# Editing a nanobody against a Burkholderiaceae death domain-containing protein

Target, a death domain-containing protein from Burkholderiaceae: MIAYLSERENIVEQVNAICLRLFDTWCETRSVTLLAYLMHCWPLVDSTPDALRRLGETMHDLRRYHADQMDDRGFQTLCEMADLLDELIGHPARAVRLVAVGEATE

Starting nanobody, numbered sequentially along the chain: EVQLVESGGGLVQAGGSLRLSCAASGFNVGEASMYWYRQAPGKEREWVAAILRGDTTRYADSVKGRFTISRDNSKNTVYLQMNSLKPEDTAVYYCNVLELIGKHHVEEYWGQGTQVTVSS

This is the structural model for those sequences.
Amino acid sequence: MIAYLSERENIVEQVNAICLRLFDTWCETRSVTLLAYLMHCWPLVDSTPDALRRLGETMHDLRRYHADQMDDRGFQTLCEMADLLDELIGHPARAVRLVAVGEATE
Amino acid sequence: EVQLVESGGGLVQAGGSLRLSCAASGFNVGEASMYWYRQAPGKEREWVAAILRGDTTRYADSVKGRFTISRDNSKNTVYLQMNSLKPEDTAVYYCNVLELIGKHHVEEYWGQGTQVTVSS
């Protein structure tokens, strides 16, 4: 059974929980560059595809350009969040198709 | 041109309360994430509280339930209400904001700090 809206909502909640944890951690460590990047795209005003894409682009930039400012756990956490965002963003045609077919899902 | 000015510190007995203020100029506090940090003698500066764009507030574990961060956008001021104060809260308290300029430069702005001393 696939429920696009339920799955989407769960992923957005997981992403937000990760962002809250990163925020607290980076405040405690005074990781000012990482904080500034995060606060540019978060908190999310809404969970539109544009908002999620901007967050994903930020996660990519942090991993690509600022990995040296985080420990292995922080880097892995960013990888996990990026994978979640890619799942939401990378398959809009599949998700739209499942919603259209999913009138009978559950 | 960004300026932050803290006030409201002082000497207080353990168990007492103080309200710190951070008056900001050069930007709108309602559009920024604002932070309080503190530095006790001989220790690293440590995070205390934050208020994010919107209404979300976050706190260090050591102050949860005792401290409350808030803001008044009409006065462009952020507050830290400190209740149930303990001697270990003795520190200089600093207001802070970060600004991302362009895509790769971060500016940090700090106030001058206000001393809080909690006696036993």
């Amino acid at each position: 059974m696939i429920a696009y809206l339920s799955e989407r909502e769960n992923i957005v909640e997981q992403v937000n929980a990760i962002c809250l944890r990163l925020f607290d951690t980076w405040c405690e460590t005074r990781s000012v560059t990482l904080l500034a990047y995060l606060m540019h795209c978060w908190p999310l005003v809404d969970s539109t595809p544009d908002a999620l894409r901007r967050l994903g682009e930020t996660m990519h930039d942090l991993r690509r350009y600022h990995a040296d400012q985080m420990d292995d756990r922080g880097f892995q956490t960013l990888c996990e969040m990026a994978d979640l965002l890619d799942e939401l963003i990378g398959h809009p045609a599949r998700a739209v198709r499942l919603v259209a077919v999913g009138e009978a899902t559950e | 041109e960004v300026q932050l000015v803290e006030s409201g510190g002082g000497l207080v007995q353990a168990g007492g309360s103080l309200r710190l203020s951070c008056a900001a100029s050069g930007f709108n506090v309602g559009e920024a994430s604002m932070y309080w940090y503190r530095q006790a003698p001989g220790k690293e500066r440590e995070w205390v509280a934050a208020i994010l764009r919107g209404d979300t507030t976050r706190y260090a574990d050591s102050v949860k339930g005792r401290f409350t961060i808030s803001r008044d956008n009409s006065k462009n001021t952020v507050y830290l209400q400190m209740n149930s104060l303990k001697p270990e809260d003795t520190a200089v308290y600093y207001c802070n904001v970060l600004e991302l300029i362009g895509k790769h430069h971060v500016e940090e702005y700090w106030g001058q700090g206000t001393q809080v001393t909690v006696s036993s």

All structures here are predictions, and every effect on binding is computed from them rather than measured.

## Step 1: L52A + G54L

Both edits are in the binder's CDR2. L52 rests against target F23, M39, W42 and P43, while G54 has no steady partner.

Computed binding goes up, and this becomes the parent. A52 keeps only target P43, but L54 reaches target V45, and binder Y35 picks up target L35. The new hydrophobic contact with V45 is a plausible source of the gain, though a smaller residue at 52 may also help the loop settle.

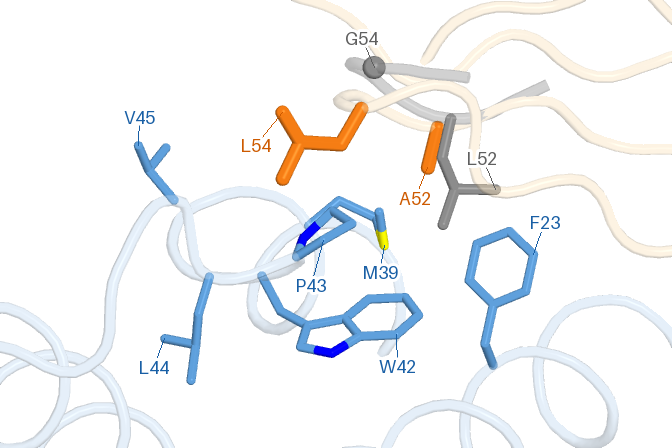
L52A + G54L beside target F23, M39, W42, P43 and V45, with old side chains gray, new ones orange and target residues blue. Throughout, dashed lines are the polar contacts of just the one model drawn; the discussion ignores those that don't recur across predictions.

## Step 2: R58A + L98Y + H104V

Binder R58 lies along target L20 and F23 and forms a salt bridge with D24. In CDR3, L98 touches target V32 and L35, and H104 grazes target Y37.

Predicted affinity is lower, so the parent stays. A58 retains only target F23, and binder Y37 loses its hydrogen bonds to target C27 and R30. Y98 adds target A36 and binder K103 gains a salt bridge to target D61, but these apparently cannot offset the lost polar contacts.

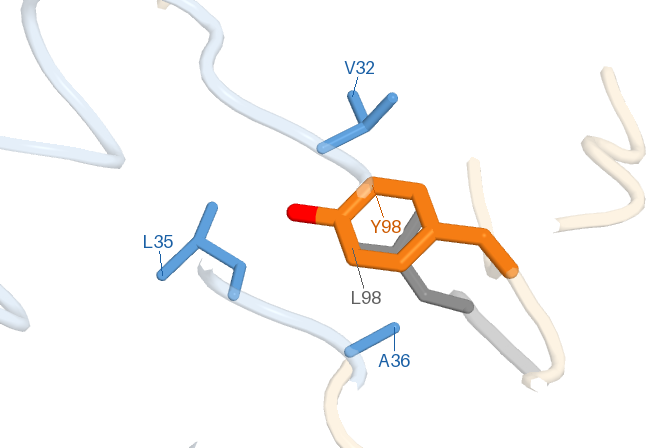
L98Y with target V32, L35 and A36.

## Step 3: L54A + R58Q

L54 is the binder's contact with target V45, and R58 pairs with target D24.

This variant is predicted to bind much more weakly and is dropped. A54 has no steady contact. Q58 still lies against target L20, F23 and D24 but cannot form the salt bridge. Step 2 also removed that bridge at less cost, which hints that losing the leucine matters here.

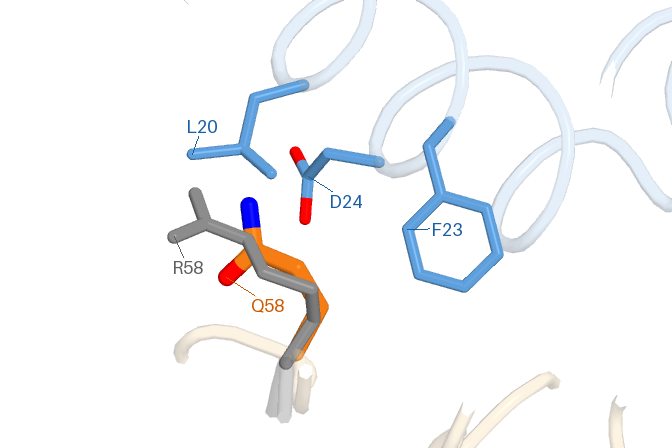
R58Q with target L20, F23 and D24.

## Step 4: G30S + S33A + L98I

In the binder's CDR1, G30 has no steady contact and S33 sits against target M39. L98 meets target V32 and L35.

By the model, this design is more likely to bind, and it takes over as parent. S30 stays uninvolved, A33 keeps target M39, and I98 adds target A36. Dropping a hydroxyl beside methionine and fitting a branched side chain against the helix both suit a nonpolar surface, so either could contribute.

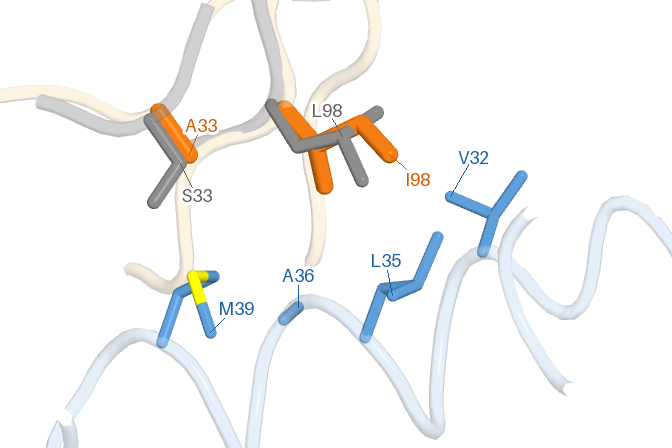
L98I + S33A with target V32, L35, A36 and M39.

## Step 5: R53K + L100R + V106T

Binder R53 hydrogen-bonds to the target backbone at M39, W42 and P43. L100 touches target A36 and H40, and V106 touches A36.

Computed binding falls sharply, and the edits are discarded. The nanobody docks differently, with none of the new side chains in steady contact. Putting charge and polarity where CDR3 covered target A36 may undermine the original fit, although the effect of K53 cannot be separated out.

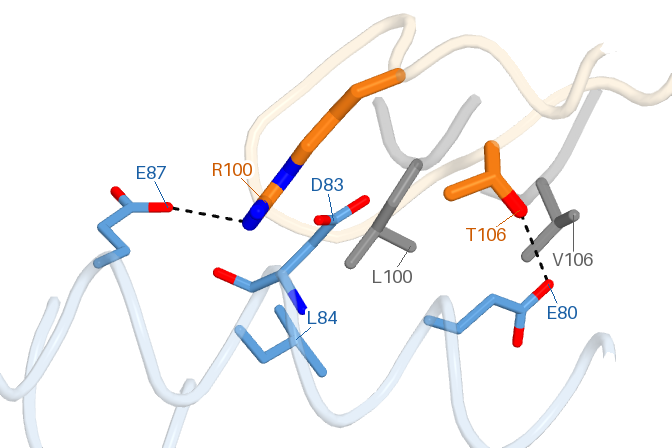
L100R + V106T near target E80, D83, L84 and E87, with the old binder superposed on the variant's pose.

## Step 6: A33E + R53L + T56W

Binder A33 touches target M39, R53 bonds to the neighboring target backbone, and T56 rests on target P43.

The variant is far less likely to bind, by the model, and the parent stands. No reliable docking emerges, so any explanation comes from chemistry alone: glutamate brings charge to a nonpolar spot, leucine has no side-chain hydrogen bond donor, and tryptophan may be too large.

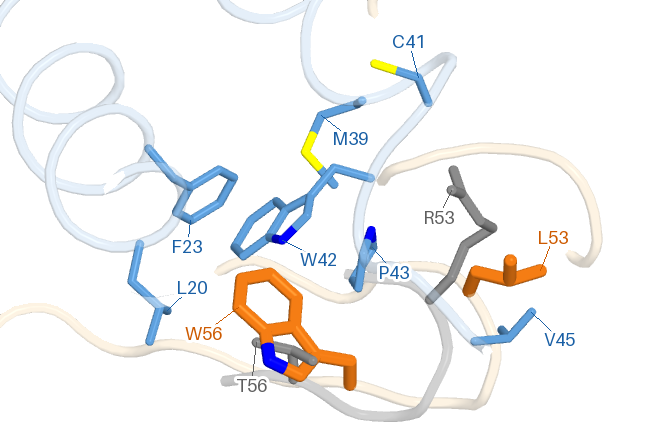
T56W + R53L with target L20, F23, M39, W42 and P43.

## Step 7: A52K + R58G + I98M + V106L

Binder A52 touches target P43, and R58 spans target L20, F23 and D24. I98 covers target V32, L35 and A36, with V106 also on A36.

Predicted affinity is much lower, so nothing carries forward. The model again cannot place the binder with confidence. A lysine in the hydrophobic surroundings of position 52 and the missing side chain at 58 are both suspects, but there are no trustworthy contacts to check.

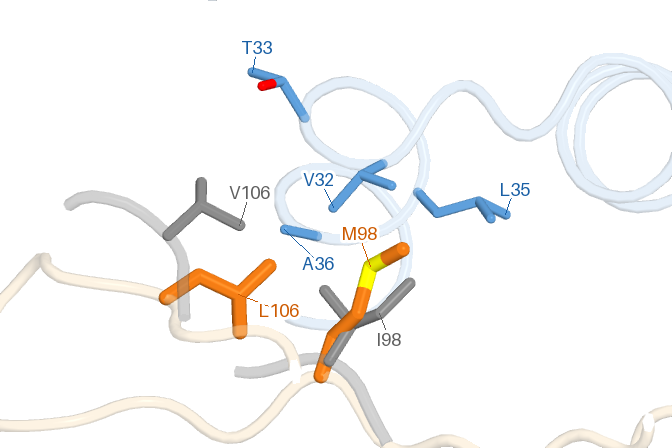
I98M + V106L near target V32, T33, L35 and A36, with the variant superposed on the parent's pose.

## Step 8: Y35P + R53F

Binder Y35 lies against target F23, C27 and L35, while R53 donates hydrogen bonds to the target backbone.

Computed binding drops steeply, and the parent is retained. P35 has no steady contact. F53 stays against target M39, W42 and P43, but without the hydrogen bonds. Besides removing an aromatic ring from the interface, proline could distort the binder's β-strand.

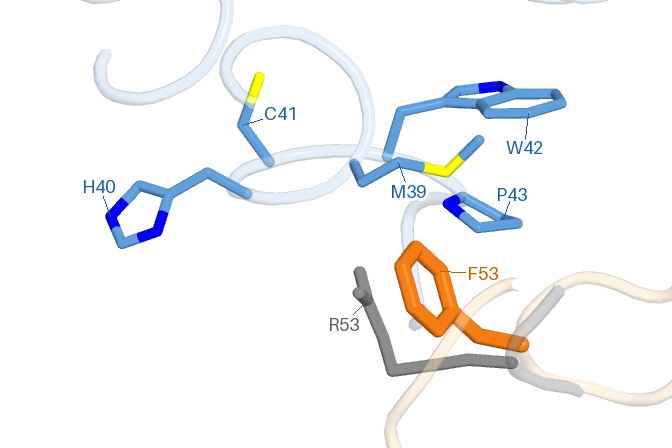
R53F with target M39, H40, W42 and P43.

## Step 9: A32N + T56V + R58T + E108D

Binder A32 has no steady partner, T56 touches target P43, R58 holds the salt bridge to target D24, and E108 rests on target V32.

The design is predicted to bind more tightly and becomes the parent. V56 contacts target W42 as well as P43, probably because a methyl suits those rings better than a hydroxyl. T58 touches target F23 and hydrogen-bonds to D24, so the salt bridge is replaceable. Binder A52 also reaches F23. N32 makes no steady contact and D108 only brushes target V32, so CDR2 is the likelier source of the gain.

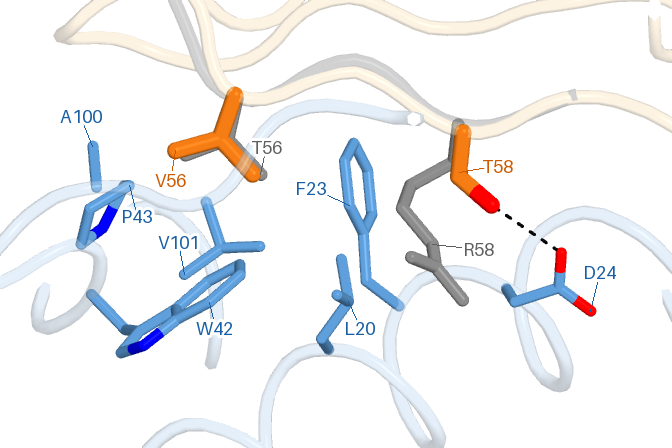
T56V + R58T with target L20, F23, D24, W42 and P43, the old binder superposed on the variant's pose.

## Step 10: I51K + L54T + V56P

Binder I51 just grazes target F23, L54 touches target V45, and V56 sits on target W42 and P43.

Predicted affinity is far lower, and the edits are set aside. T54 loses V45, echoing step 3. P56 keeps its partners and adds target L20, but may constrain the loop. K51 remains at the margin of the interface, and its charge could disturb the nanobody's own packing.

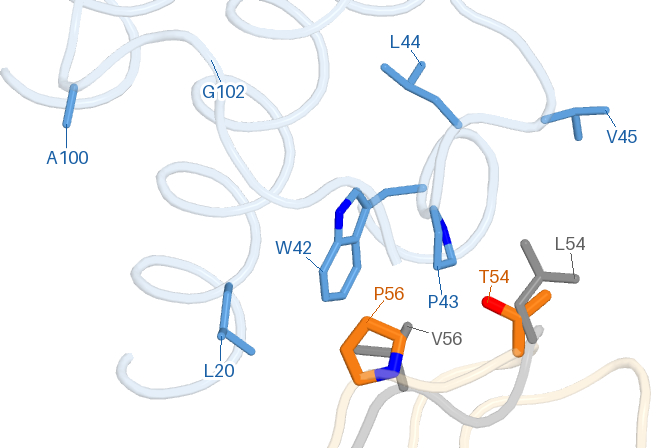
V56P + L54T with target L20, W42, P43 and V45.

## Step 11: A33F + I51L + V56R

Binder A33 meets target M39, I51 skims target F23, and V56 contacts target W42 and P43.

The model makes this variant much less likely to bind, leaving the parent in place. F33 spreads across target F23, L38, M39, W42 and P43, L51 changes little, and R56 loses W42. A broader footprint is evidently not enough: the phenyl ring may crowd the site, and arginine may be a poor substitute for compact valine.

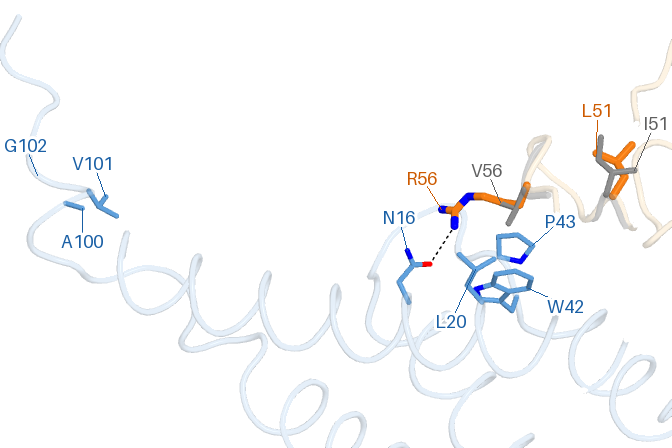
V56R + I51L with target L20, W42 and P43.

## Step 12: V56D + L100M

Binder V56 rests on target W42 and P43, and L100 on target Y37 and H40.

Computed binding goes down by a wide margin, so neither edit is kept. The pose shifts, with D56 making only glancing contacts and M100 trading target H40 for A36. Binder L54 leaves target V45, and binder K103 loses its backbone hydrogen bond to target Y37. A carboxylate beside a hydrophobic patch is a likely trigger.

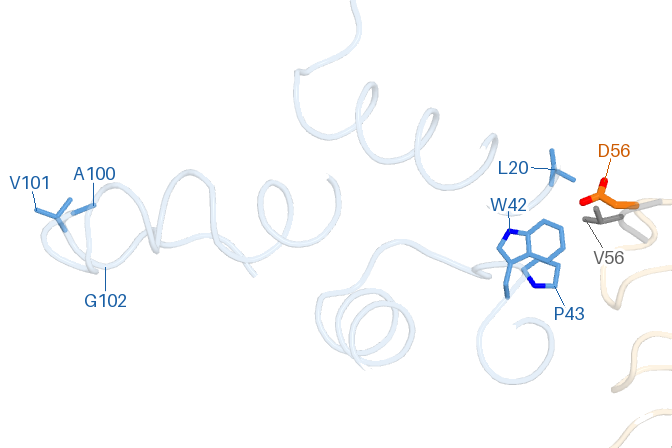
V56D with target L20, W42 and P43.

## Step 13: Y35F + T57N + Y59N + L100V

Binder Y35 touches target F23, C27 and L35, and L100 touches target Y37 and H40. T57 only brushes target L20, G102 and E103, as Y59 does target D24.

Weaker binding is predicted, and the parent stays. F35 keeps the same partners, and both asparagines remain peripheral. The shorter V100 reaches only target A36, and binder K103 again loses its bond to target Y37. That loosened CDR3 is a reasonable explanation, though it is not isolated.

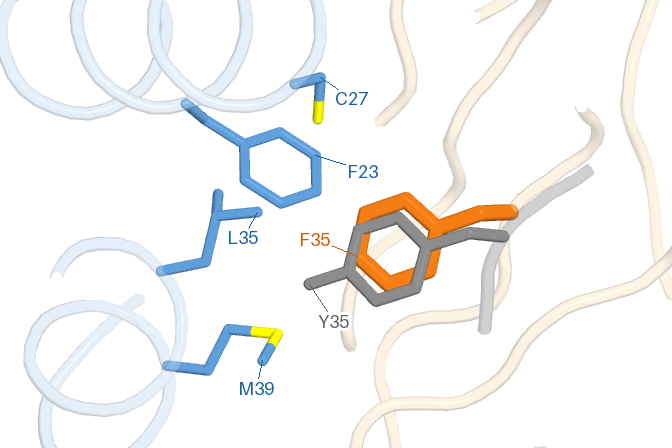
Y35F with target F23, C27, L35 and M39.

## Step 14: R53K + T57A + T58R + D108E

Binder R53 bonds to the backbone of target M39 and W42, and T58 to target D24. T57 lightly touches target L20, G102 and E103, and D108 grazes target V32.

Predicted affinity is about the same, so the parent is not replaced. K53 gives up the backbone bonds, A57 has no steady contact, and binder V56 loses target W42. Meanwhile, R58 and E108 restore salt bridges to target D24 and R30, respectively. Gains and losses may cancel. Lysine at 53 is therefore tolerable here, which points more toward the CDR3 edits in step 5.

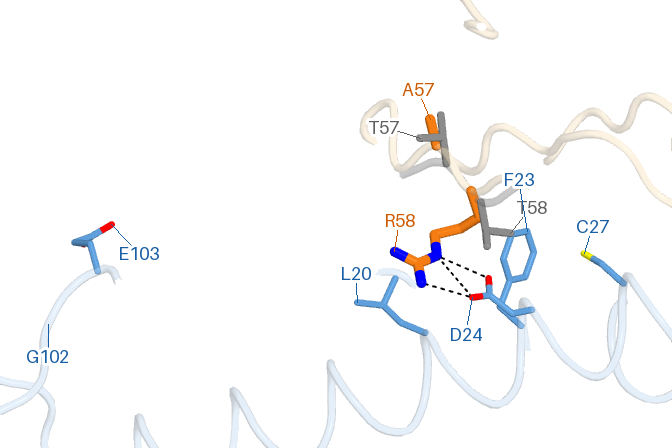
T58R + T57A with target L20, F23, D24, G102 and E103.

## Step 15: V56Y + T57H + T58N

Binder V56 covers target W42 and P43, T57 sits at the rim, and T58 touches target F23 while bonding to D24.

This variant is predicted to bind far more weakly and is not kept. Y56 adds target L20, and H57 has no steady partner. N58 preserves the D24 hydrogen bond but loses target F23, as do binder Y35 and A52. Uncovering that aromatic ring probably costs more than the tyrosine recovers.

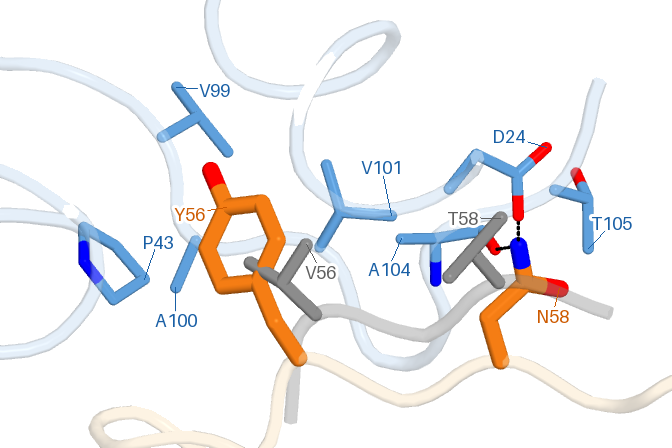
V56Y + T58N with target D24, P43, V99 and V101.

## Step 16: A52V + T57L

Binder A52 touches target F23 and P43, while T57 skims target L20, G102 and E103.

Computed binding goes down, and the parent is unchanged. V52 adds target M39, L57 makes no steady contact, and binder Y37 regains its hydrogen bond to target C27. The contacts do not explain the decline, though mild crowding at 52 would be consistent with step 1.

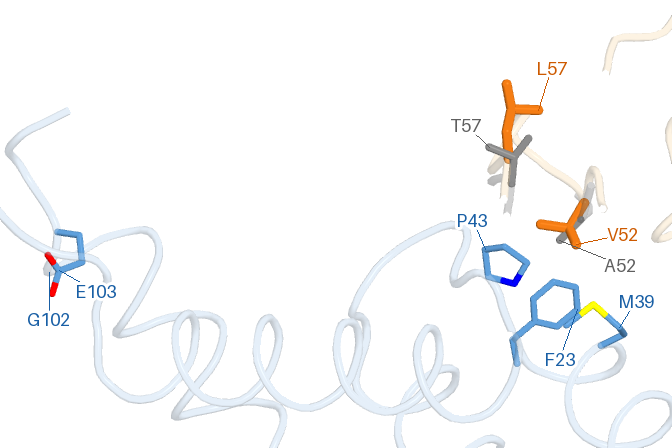
A52V + T57L with target F23, M39, P43, G102 and E103.

## What this target wants from a binder

The best design overall comes from step 9 and carries G30S + A32N + S33A + L52A + G54L + T56V + R58T + L98I + E108D. Its modelled interface is confident, and its predicted affinity is much higher than that of the starting nanobody.

Final sequence: EVQLVESGGGLVQAGGSLRLSCAASGFNVSENAMYWYRQAPGKEREWVAAIARLDVTTYADSVKGRFTISRDNSKNTVYLQMNSLKPEDTAVYYCNVIELIGKHHVEDYWGQGTQVTVSS

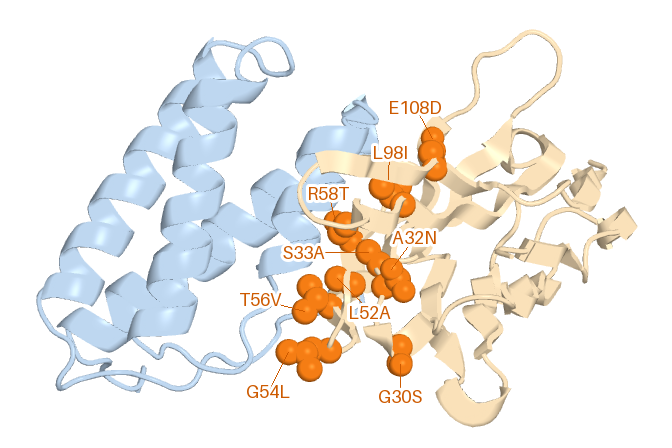
The whole final complex, with the target pale blue, the binder pale orange and side chains that differ from the start as orange spheres.

Edits always came in groups, so preferences at single positions are inferences. The predictions favor close hydrophobic coverage of target F23, M39 and W42 through V45. On the binder, that means alanine at 33 and 52, an aromatic ring at 35, leucine at 54 and compact valine at 56.

For polar contacts, they favor threonine or arginine at binder 58, each of which engages target D24 while covering F23. Binder R53 supplies hydrogen bonds to the target backbone, although lysine can be tolerated.

In CDR3, the favored side chains are aliphatic: I98 on target V32, L35 and A36, L100 on target Y37 and H40, and V106 on target A36. The binder's framework completes the interface, with Y37 and W110 against target R30, and W47 against target D24, C27 and E28.

The predictions argue against charge at binder 33, 52, 56 or 100, bulky rings at 33 or 56, proline at 35 or 56, and shorter side chains at 54 or 100. Extra contacts are a poor guide when they come at the expense of this coverage.